Designing a minibinder against an ester cyclase

A greasy, strand-built surface bordered by polar loops poses a chemical problem: a partner must cover the exposed hydrophobic side chains while accommodating the charges and backbone groups around them. Here that surface belongs to an ester cyclase from the Terrabacteria group, and the partner is an 80-residue helical minibinder. All structures and binding outcomes are computed predictions, with no experiment behind them.

Target sequence: MDAEKNIALAYNWFTHGWLGDHDLADQLFPPTFTINGQPVGPDGPKSNNRNRLAGFPDLSVEVADQFAFEDKVVTRLVWRGTHTGEYSGIPATGKRVEALTLNIFRFEGEKVVESWSVTDQFGILRQLGQLPTGIQSAQVALEHH

Starting binder: MSEEEKREFFKFLVDILEFPYEDLVKFKKILEEMIKKNKEDDEIQEKLKRLKEIVEKMMEGDLEVILKYEEQVKEELEKQ

Predicted starting complex, target first:
Amino acid sequence: MDAEKNIALAYNWFTHGWLGDHDLADQLFPPTFTINGQPVGPDGPKSNNRNRLAGFPDLSVEVADQFAFEDKVVTRLVWRGTHTGEYSGIPATGKRVEALTLNIFRFEGEKVVESWSVTDQFGILRQLGQLPTGIQSAQVALEHH
Amino acid sequence: MSEEEKREFFKFLVDILEFPYEDLVKFKKILEEMIKKNKEDDEIQEKLKRLKEIVEKMMEGDLEVILKYEEQVKEELEKQ
């Protein structure tokens, strides 16, 4: 198991694959690949990319932290864009967002066989002005130090 | 709003808010397992604990919106 190789593969996926390099999806994710327990194969990541890029065509991605633990790579992403298209059923608002995604990839060889991924949907909805009136919950801090 | 439109609005809110909450619960459990298994690397331990705190704050935000949505659904149904 080569942690440095696994980190490099994950880094390349988030910095290039997320921006639409779907050949990387076919190289990295086997047909049995799962996200959050759901068997999706390489088409899952491609579909997620299309949803984000449709909503935020100017998407940029920052790998804010990344480390390996055993066969896993943990990644903290900060991504930014202007909501000029439909995103997850929400019509364009014209608002700019800064969003946080956490991801864990589990590697077998040079393939990602399993992942867990969560995004701060509350933070996105708040920035888009889509939260119900009176919501006052804690905002997730975007950590850059 | 028609009954079908209300059901579609509720499904939209559930899809946006409730299913990601379940994924947050799963993600937190994976972090807890990694924290428990990591006995020797203090830097990794601090990173994992910080990520767990981030997930917990995401869960708080999602839950507050879910509860407000349930209140709004109840009010809409009572208007009929």

Every substitution is in the binder. Each variant is built on and compared with the baseline, the best design so far.

1. Q: What do E64M and K68A do together in helix 2? A: Predicted binding is about the same. Glu64 hydrogen-bonds to the target loop at Gln136 and Ser137, whereas methionine cannot keep those bonds and lies against target Ala138, Gln139 and Leu142. Ala68 retains little of lysine's contact with target Ile135. The starting design remains the baseline.

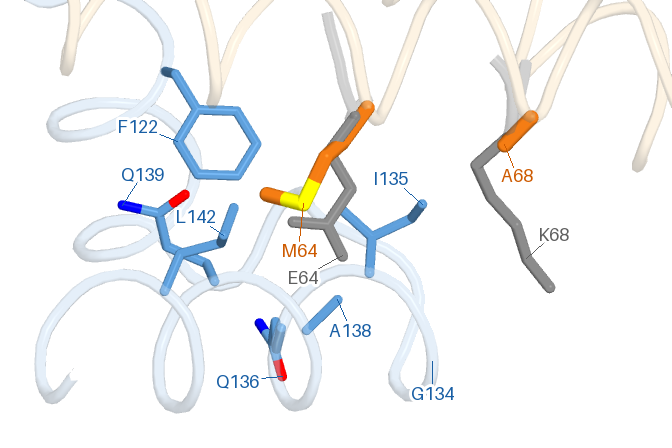
E64M and K68A near target Ile135, Gln136, Ala138 and Leu142, with old side chains gray, new ones orange and target residues blue. These views use one predicted model apiece and draw its polar contacts as dashes; some don't hold up in repeat predictions, and the text doesn't count them.

2. Q: How does F27H in helix 1 fare alongside K37R? A: The predicted effect is neutral. Phe27 covers the target strands at Leu102 to Ile104 and Trp116 to Val118. Histidine, also a flat ring, keeps most of that coverage and hydrogen-bonds to the Trp116 backbone. Arg37 preserves lysine's salt bridge with target Glu70. Neither is kept.

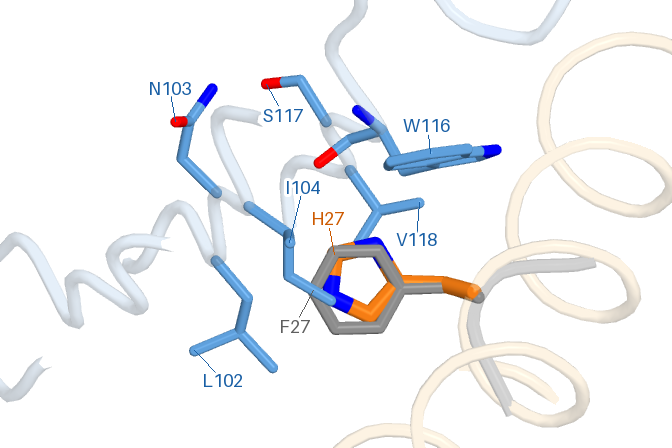
F27H beside target Leu102, Ile104, Trp116 and Val118.

3. Q: What happens when E60Y and G61Y add aromatic rings to helix 2? A: The variant matches the baseline in silico. Both original residues only graze the target. Tyr60 still hardly reaches it, while Tyr61 rests against target Phe122. Binder Glu64 loses part of its hold on the nearby loop, which may offset that gain.

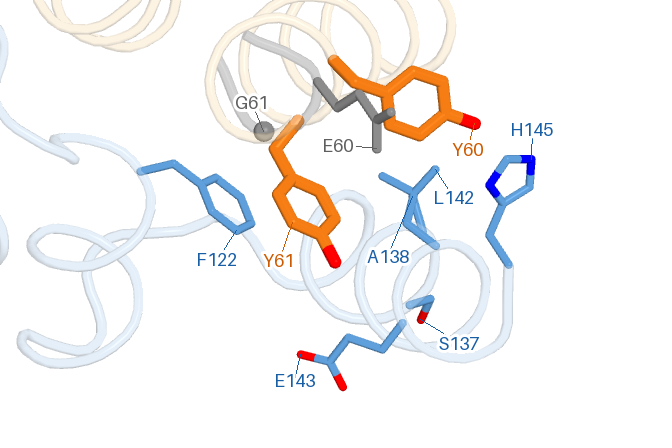
E60Y and G61Y near target Phe122, Ser137 and Leu142.

4. Q: What does removing a charge through E64Q do? A: Predicted binding holds steady. Glutamine stays against target Ile135 but gives up glutamate's hydrogen bonds to target Gln136 and Ser137. As the methionine variant also suggests, these bonds seem dispensable in this baseline.

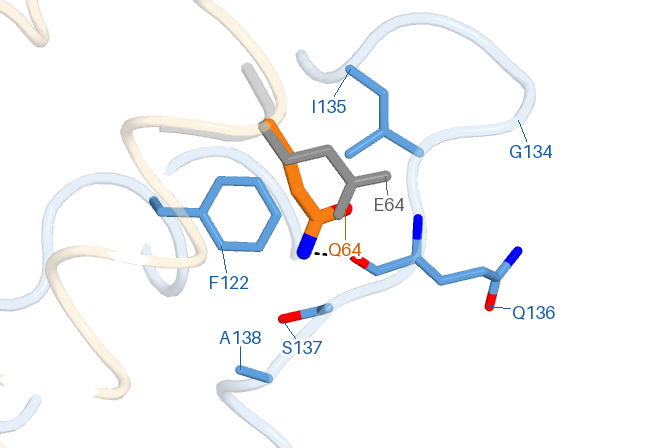
E64Q beside target Ile135, Gln136 and Ser137.

5. Q: How does the binder respond to the smaller side chains of L31S and I44V? A: No real change in binding is predicted. Leu31 in helix 1 only brushes target Ile104, so serine has little contact to lose. In helix 2, Val44 keeps isoleucine's contact with target Phe67 and also meets Phe69.

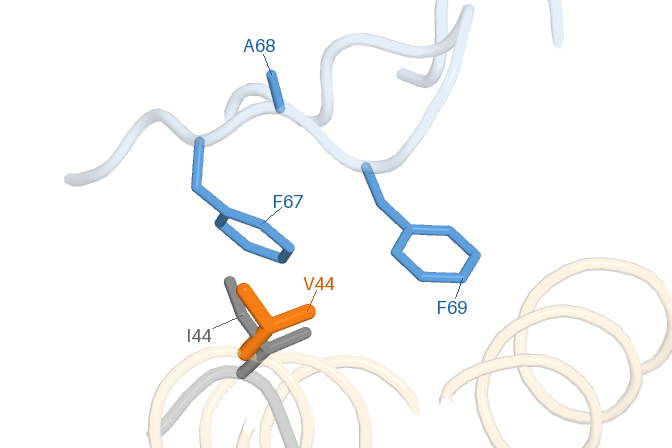
I44V beside target Phe67 and Phe69.

6. Q: What follows from pairing K26N with E60T? A: The pair performs like the baseline in silico. Asn26 loses lysine's hydrogen bond to the backbone of target Asn36, and Thr60 makes no lasting contact. The binder shifts, with its Phe12 leaving target Gly89 and Ile90 for Leu125 and Leu131, perhaps trading one hydrophobic patch for an equivalent one.

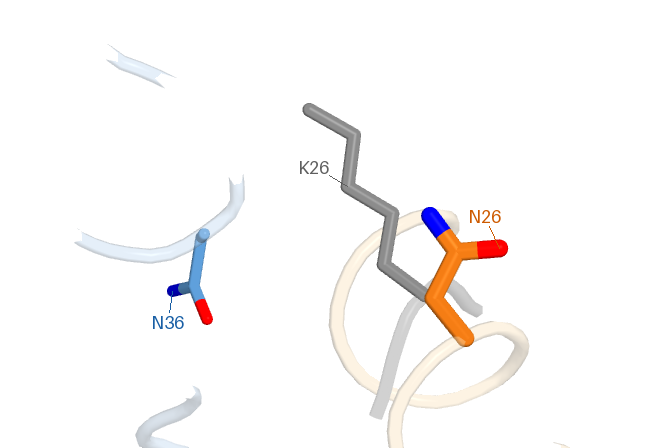
K26N near target Asn36.

7. Q: What is the effect of N38A, in the loop between the binder's helices? A: Binding is predicted to stay level. Alanine sits against target Phe69 as asparagine does, so the amide appears unnecessary for this contact.

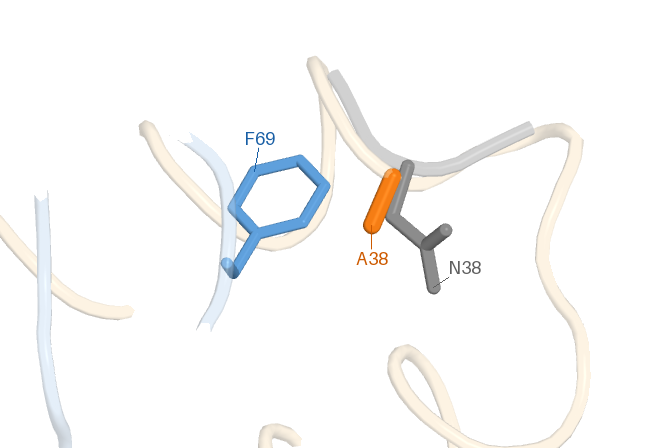
N38A beside target Phe69.

8. Q: What if the charge reversal K26E accompanies I44V? A: The predicted effect is negligible. Glu26 loses the hydrogen bond to the backbone of target Asn36, and Val44 maintains contact with target Phe67. Both replacements of Lys26 forfeit that bond without an evident cost, which suggests it contributes little.

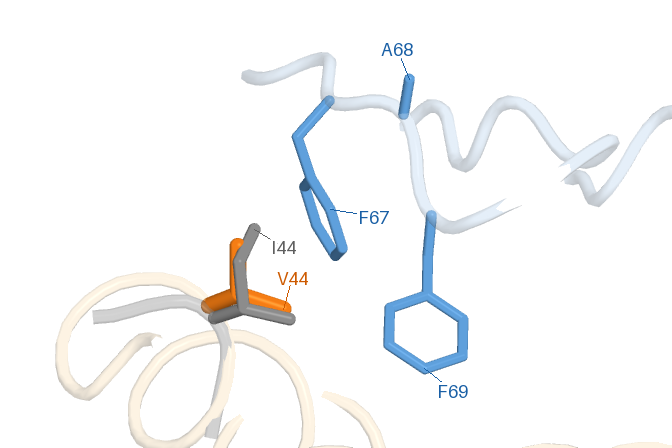
I44V near target Phe67, Ala68 and Phe69.

9. Q: How does F27D compare with the baseline? A: It is predicted to impair binding. Aspartate still touches target Trp116 and Val118 but no longer reaches the strand from Leu102 to Ile104. A short, charged side chain probably leaves this greasy patch uncovered and is costly to shield from water, whereas histidine offers a broad, largely neutral ring. Phe27 stays.

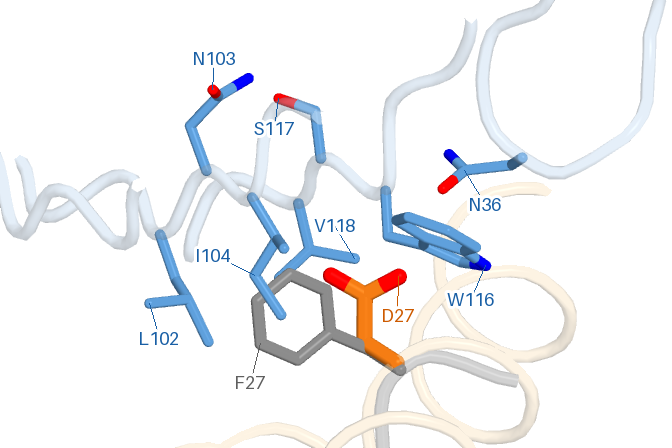
F27D beside target Leu102, Ile104, Trp116 and Val118.

10. Q: What does L48F do in helix 2? A: It leaves predicted binding essentially unchanged. Leucine contacts target Phe67, and the larger ring reaches Phe69 too. Meanwhile binder Lys37 comes away from Phe69 and binder Lys26 loses its hydrogen bond, so the added bulk may simply redistribute contacts.

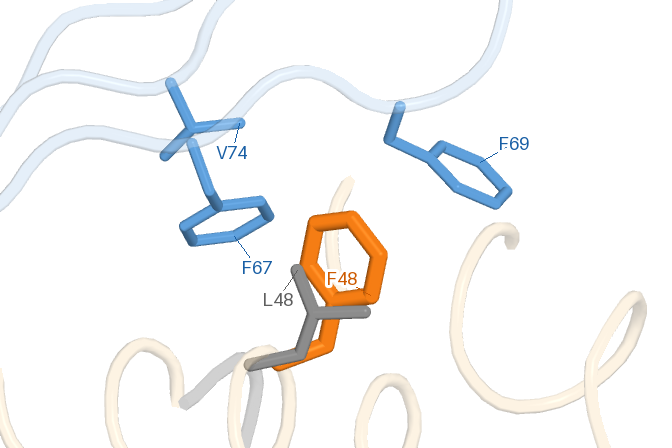
L48F near target Phe67, Phe69 and Val74.

11. Q: What does K68A do on its own? A: It ties with the baseline in silico. Lysine's long chain lies against target Ile135, which alanine scarcely reaches. That peripheral contact seems to matter little.

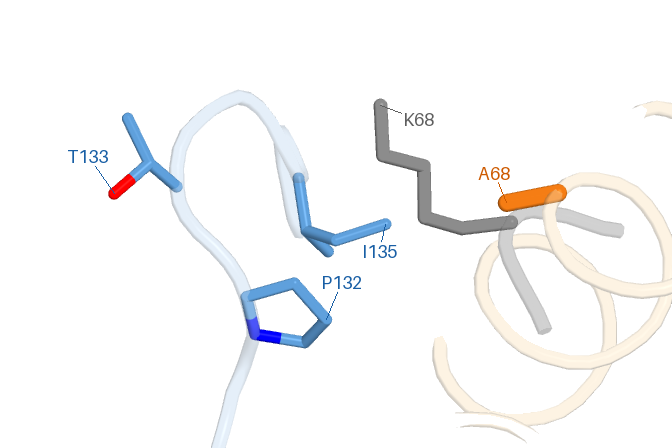
K68A near target Pro132 and Ile135.

12. Q: How does G61R fare at a position with no side chain? A: The predicted effect is neutral. Where glycine makes little contact, arginine forms a salt bridge with target Asp120 and lies against Phe122 and Gln139. Binder Met58, however, loses target Leu100 and Leu102, possibly cancelling the benefit.

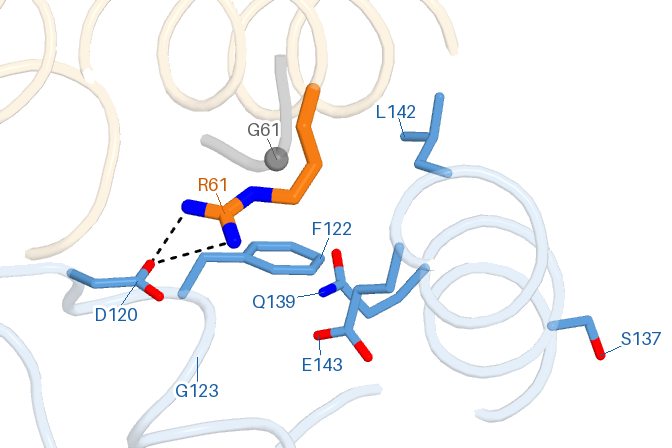
G61R near target Asp120, Phe122 and Gln139.

13. Q: What comes of trimming helix 1 with I30V? A: Predicted binding barely moves. Valine is a carbon shorter but still branched and hydrophobic, and it keeps isoleucine's contacts with target Ile104 and Trp116.

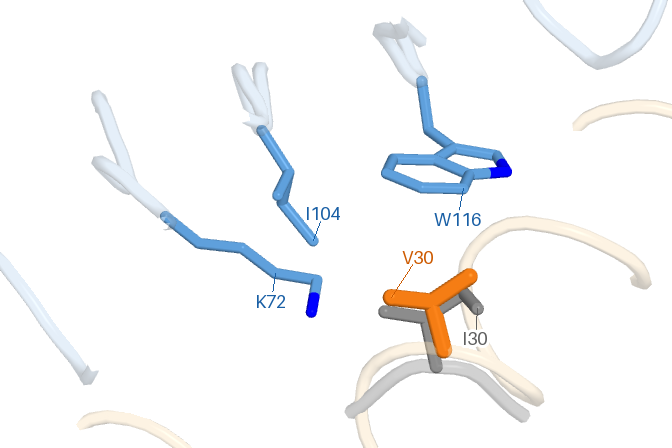
I30V beside target Ile104 and Trp116.

14. Q: What happens with L51F in helix 2? A: The variant is level with the baseline in silico. Phenylalanine retains leucine's contacts with target Phe67 and Leu102 and extends to Asp65, Val74, Thr75 and Arg76. The contacts do not explain why this wider coverage brings no advantage.

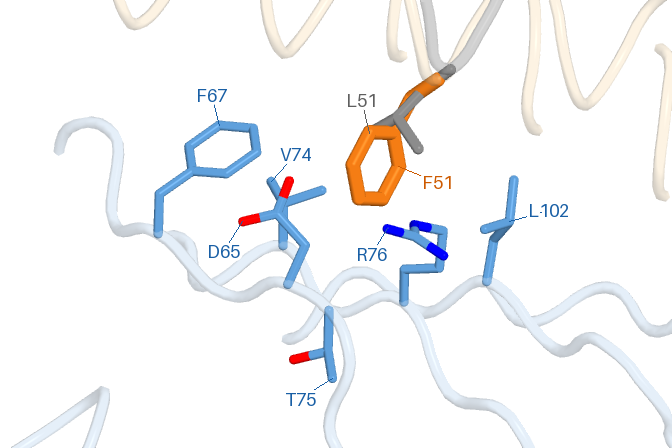
L51F among target Asp65, Phe67, Val74, Arg76 and Leu102.

15. Q: What do L13I in helix 1 and G61N in helix 2 do together? A: They are predicted to improve binding. Leu13 has no stable contact, but isoleucine meets target Leu125, Gln130 and Pro132. Asn61 rests on target Phe122 and hydrogen-bonds to the backbone of target Ala138. Tyrosine and arginine also reach Phe122, so that contact alone seems insufficient. Neither substitution is tested separately, so neither can take the credit. Both enter the baseline.

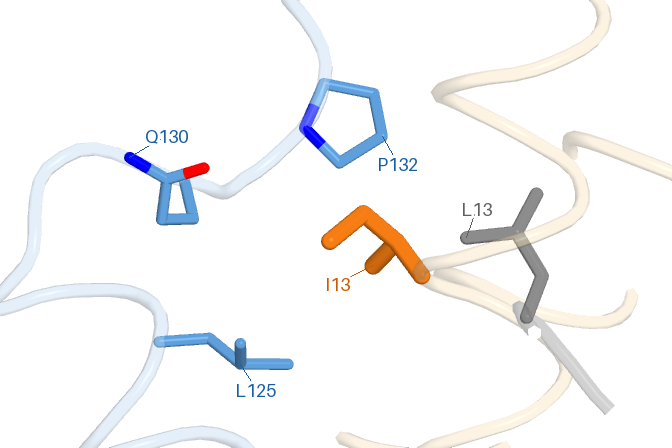
L13I beside target Leu125, Gln130 and Pro132.

16. Q: How does D23N in helix 1 affect this baseline? A: No appreciable change in binding is predicted. Asparagine remains against target Asn36 but loses aspartate's hydrogen bond to it, suggesting that this bond is optional. Asp23 is retained.

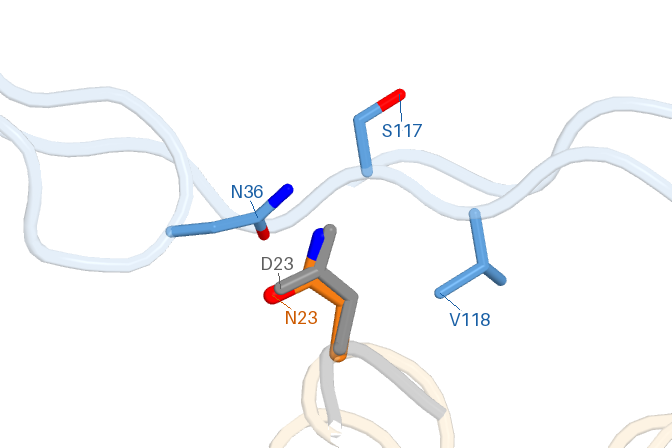
D23N near target Asn36, Ser117 and Val118.

17. Q: What does P20N do in helix 1? A: It is predicted to boost binding. In the baseline, Pro20 has no lasting contact with the target. Asparagine lies against target Gln121 and hydrogen-bonds to the backbone of target Thr119, which proline's ring cannot do. Binder Asn61 and Glu64 also gain bonds to target Ser137, although binder Ile16 loses its hydrophobic contacts. The new backbone bond plausibly helps, and removing proline may also relax the helix. Asn20 joins the baseline.

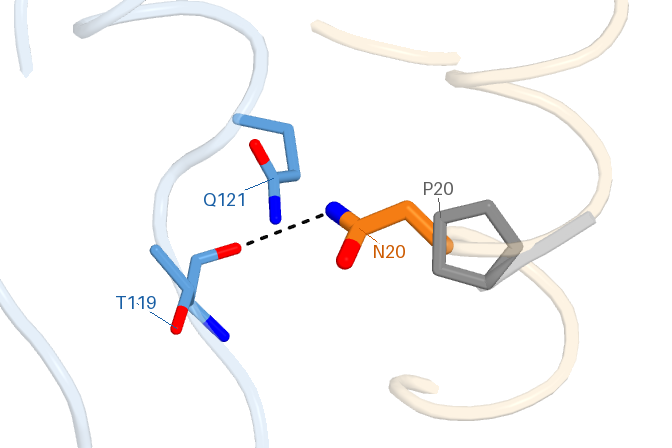
P20N beside target Thr119 and Gln121.

18. Q: What results from combining F9H and K37R? A: Predicted binding is much as before. Near the start of helix 1, His9 exchanges phenylalanine's packing against target Gln130 for a hydrogen bond to it. Arg37 again preserves the salt bridge with target Glu70 and the contact with Phe69. Neither is carried forward.

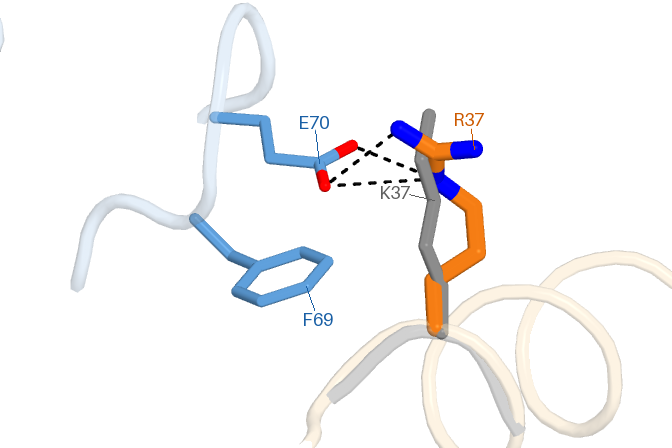
K37R beside target Phe69 and Glu70.

19. Q: How do L17R in helix 1 and E64D in helix 2 fare together? A: The variant underperforms by a wide margin in silico. Leu17 nestles against target Gln121, Phe122 and Leu125, but arginine keeps only Phe122. The shorter Asp64 loses glutamate's hold on target Ile135 to Ser137. The binder shifts, and its Asn20 loses the bond to target Thr119. Placing a charge in a hydrophobic contact is a likely cause, since other replacements of Glu64 are tolerated. Those keep some target contact, though, and neither substitution here is tested alone.

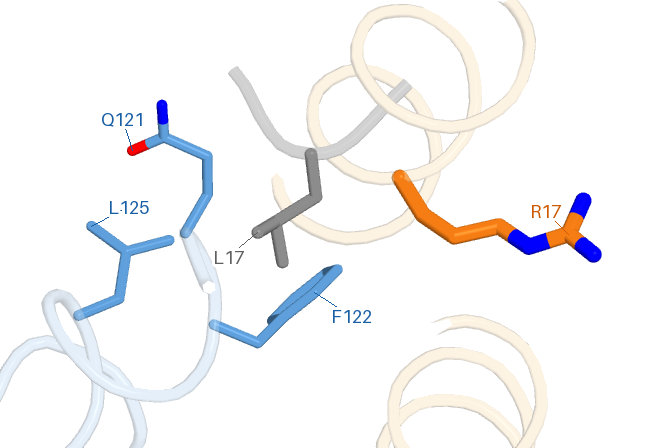
L17R beside target Gln121, Phe122 and Leu125.

The best design overall is variant 17, which carries L13I, P20N and G61N and far outperforms the starting binder in silico.

Final binder: MSEEEKREFFKFIVDILEFNYEDLVKFKKILEEMIKKNKEDDEIQEKLKRLKEIVEKMMENDLEVILKYEEQVKEELEKQ

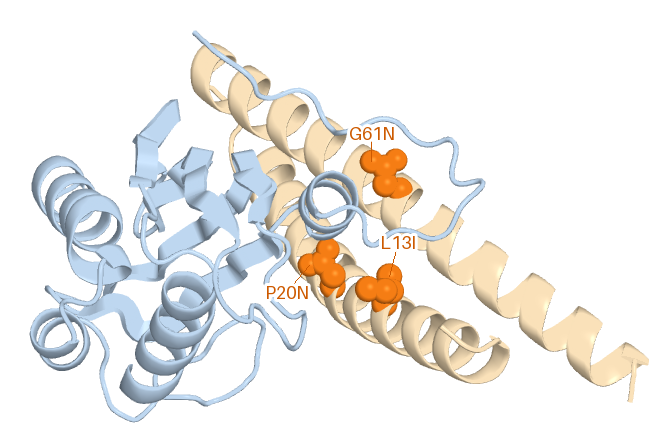
The final complex, with the target pale blue, the binder pale orange and the side chains that differ from the start as orange spheres.

The predictions favor a binder that covers this target's hydrophobic surface with uncharged side chains. Binder position 27 suits a flat ring over target Leu102, Ile104, Trp116 and Val118, flanked by isoleucine or valine at 30. Leu17 and Ile13 cover the target helix around Leu125. Binder positions 44, 48 and 51 suit hydrophobic residues against target Phe67, although extra bulk at 48 or 51 brings no predicted gain.

At the edges, the predictions favor small amides that reach the target's backbone: Asn20 at target Thr119 and, with less certainty because it arrives together with Ile13, Asn61 at target Ala138. Lysine or arginine at binder position 37 pairs with target Glu70, while positions 23, 26, 38, 60 and 68 appear permissive. The changes to avoid are aspartate at binder position 27, a return to proline at 20, and the combination of arginine at 17 with aspartate at 64.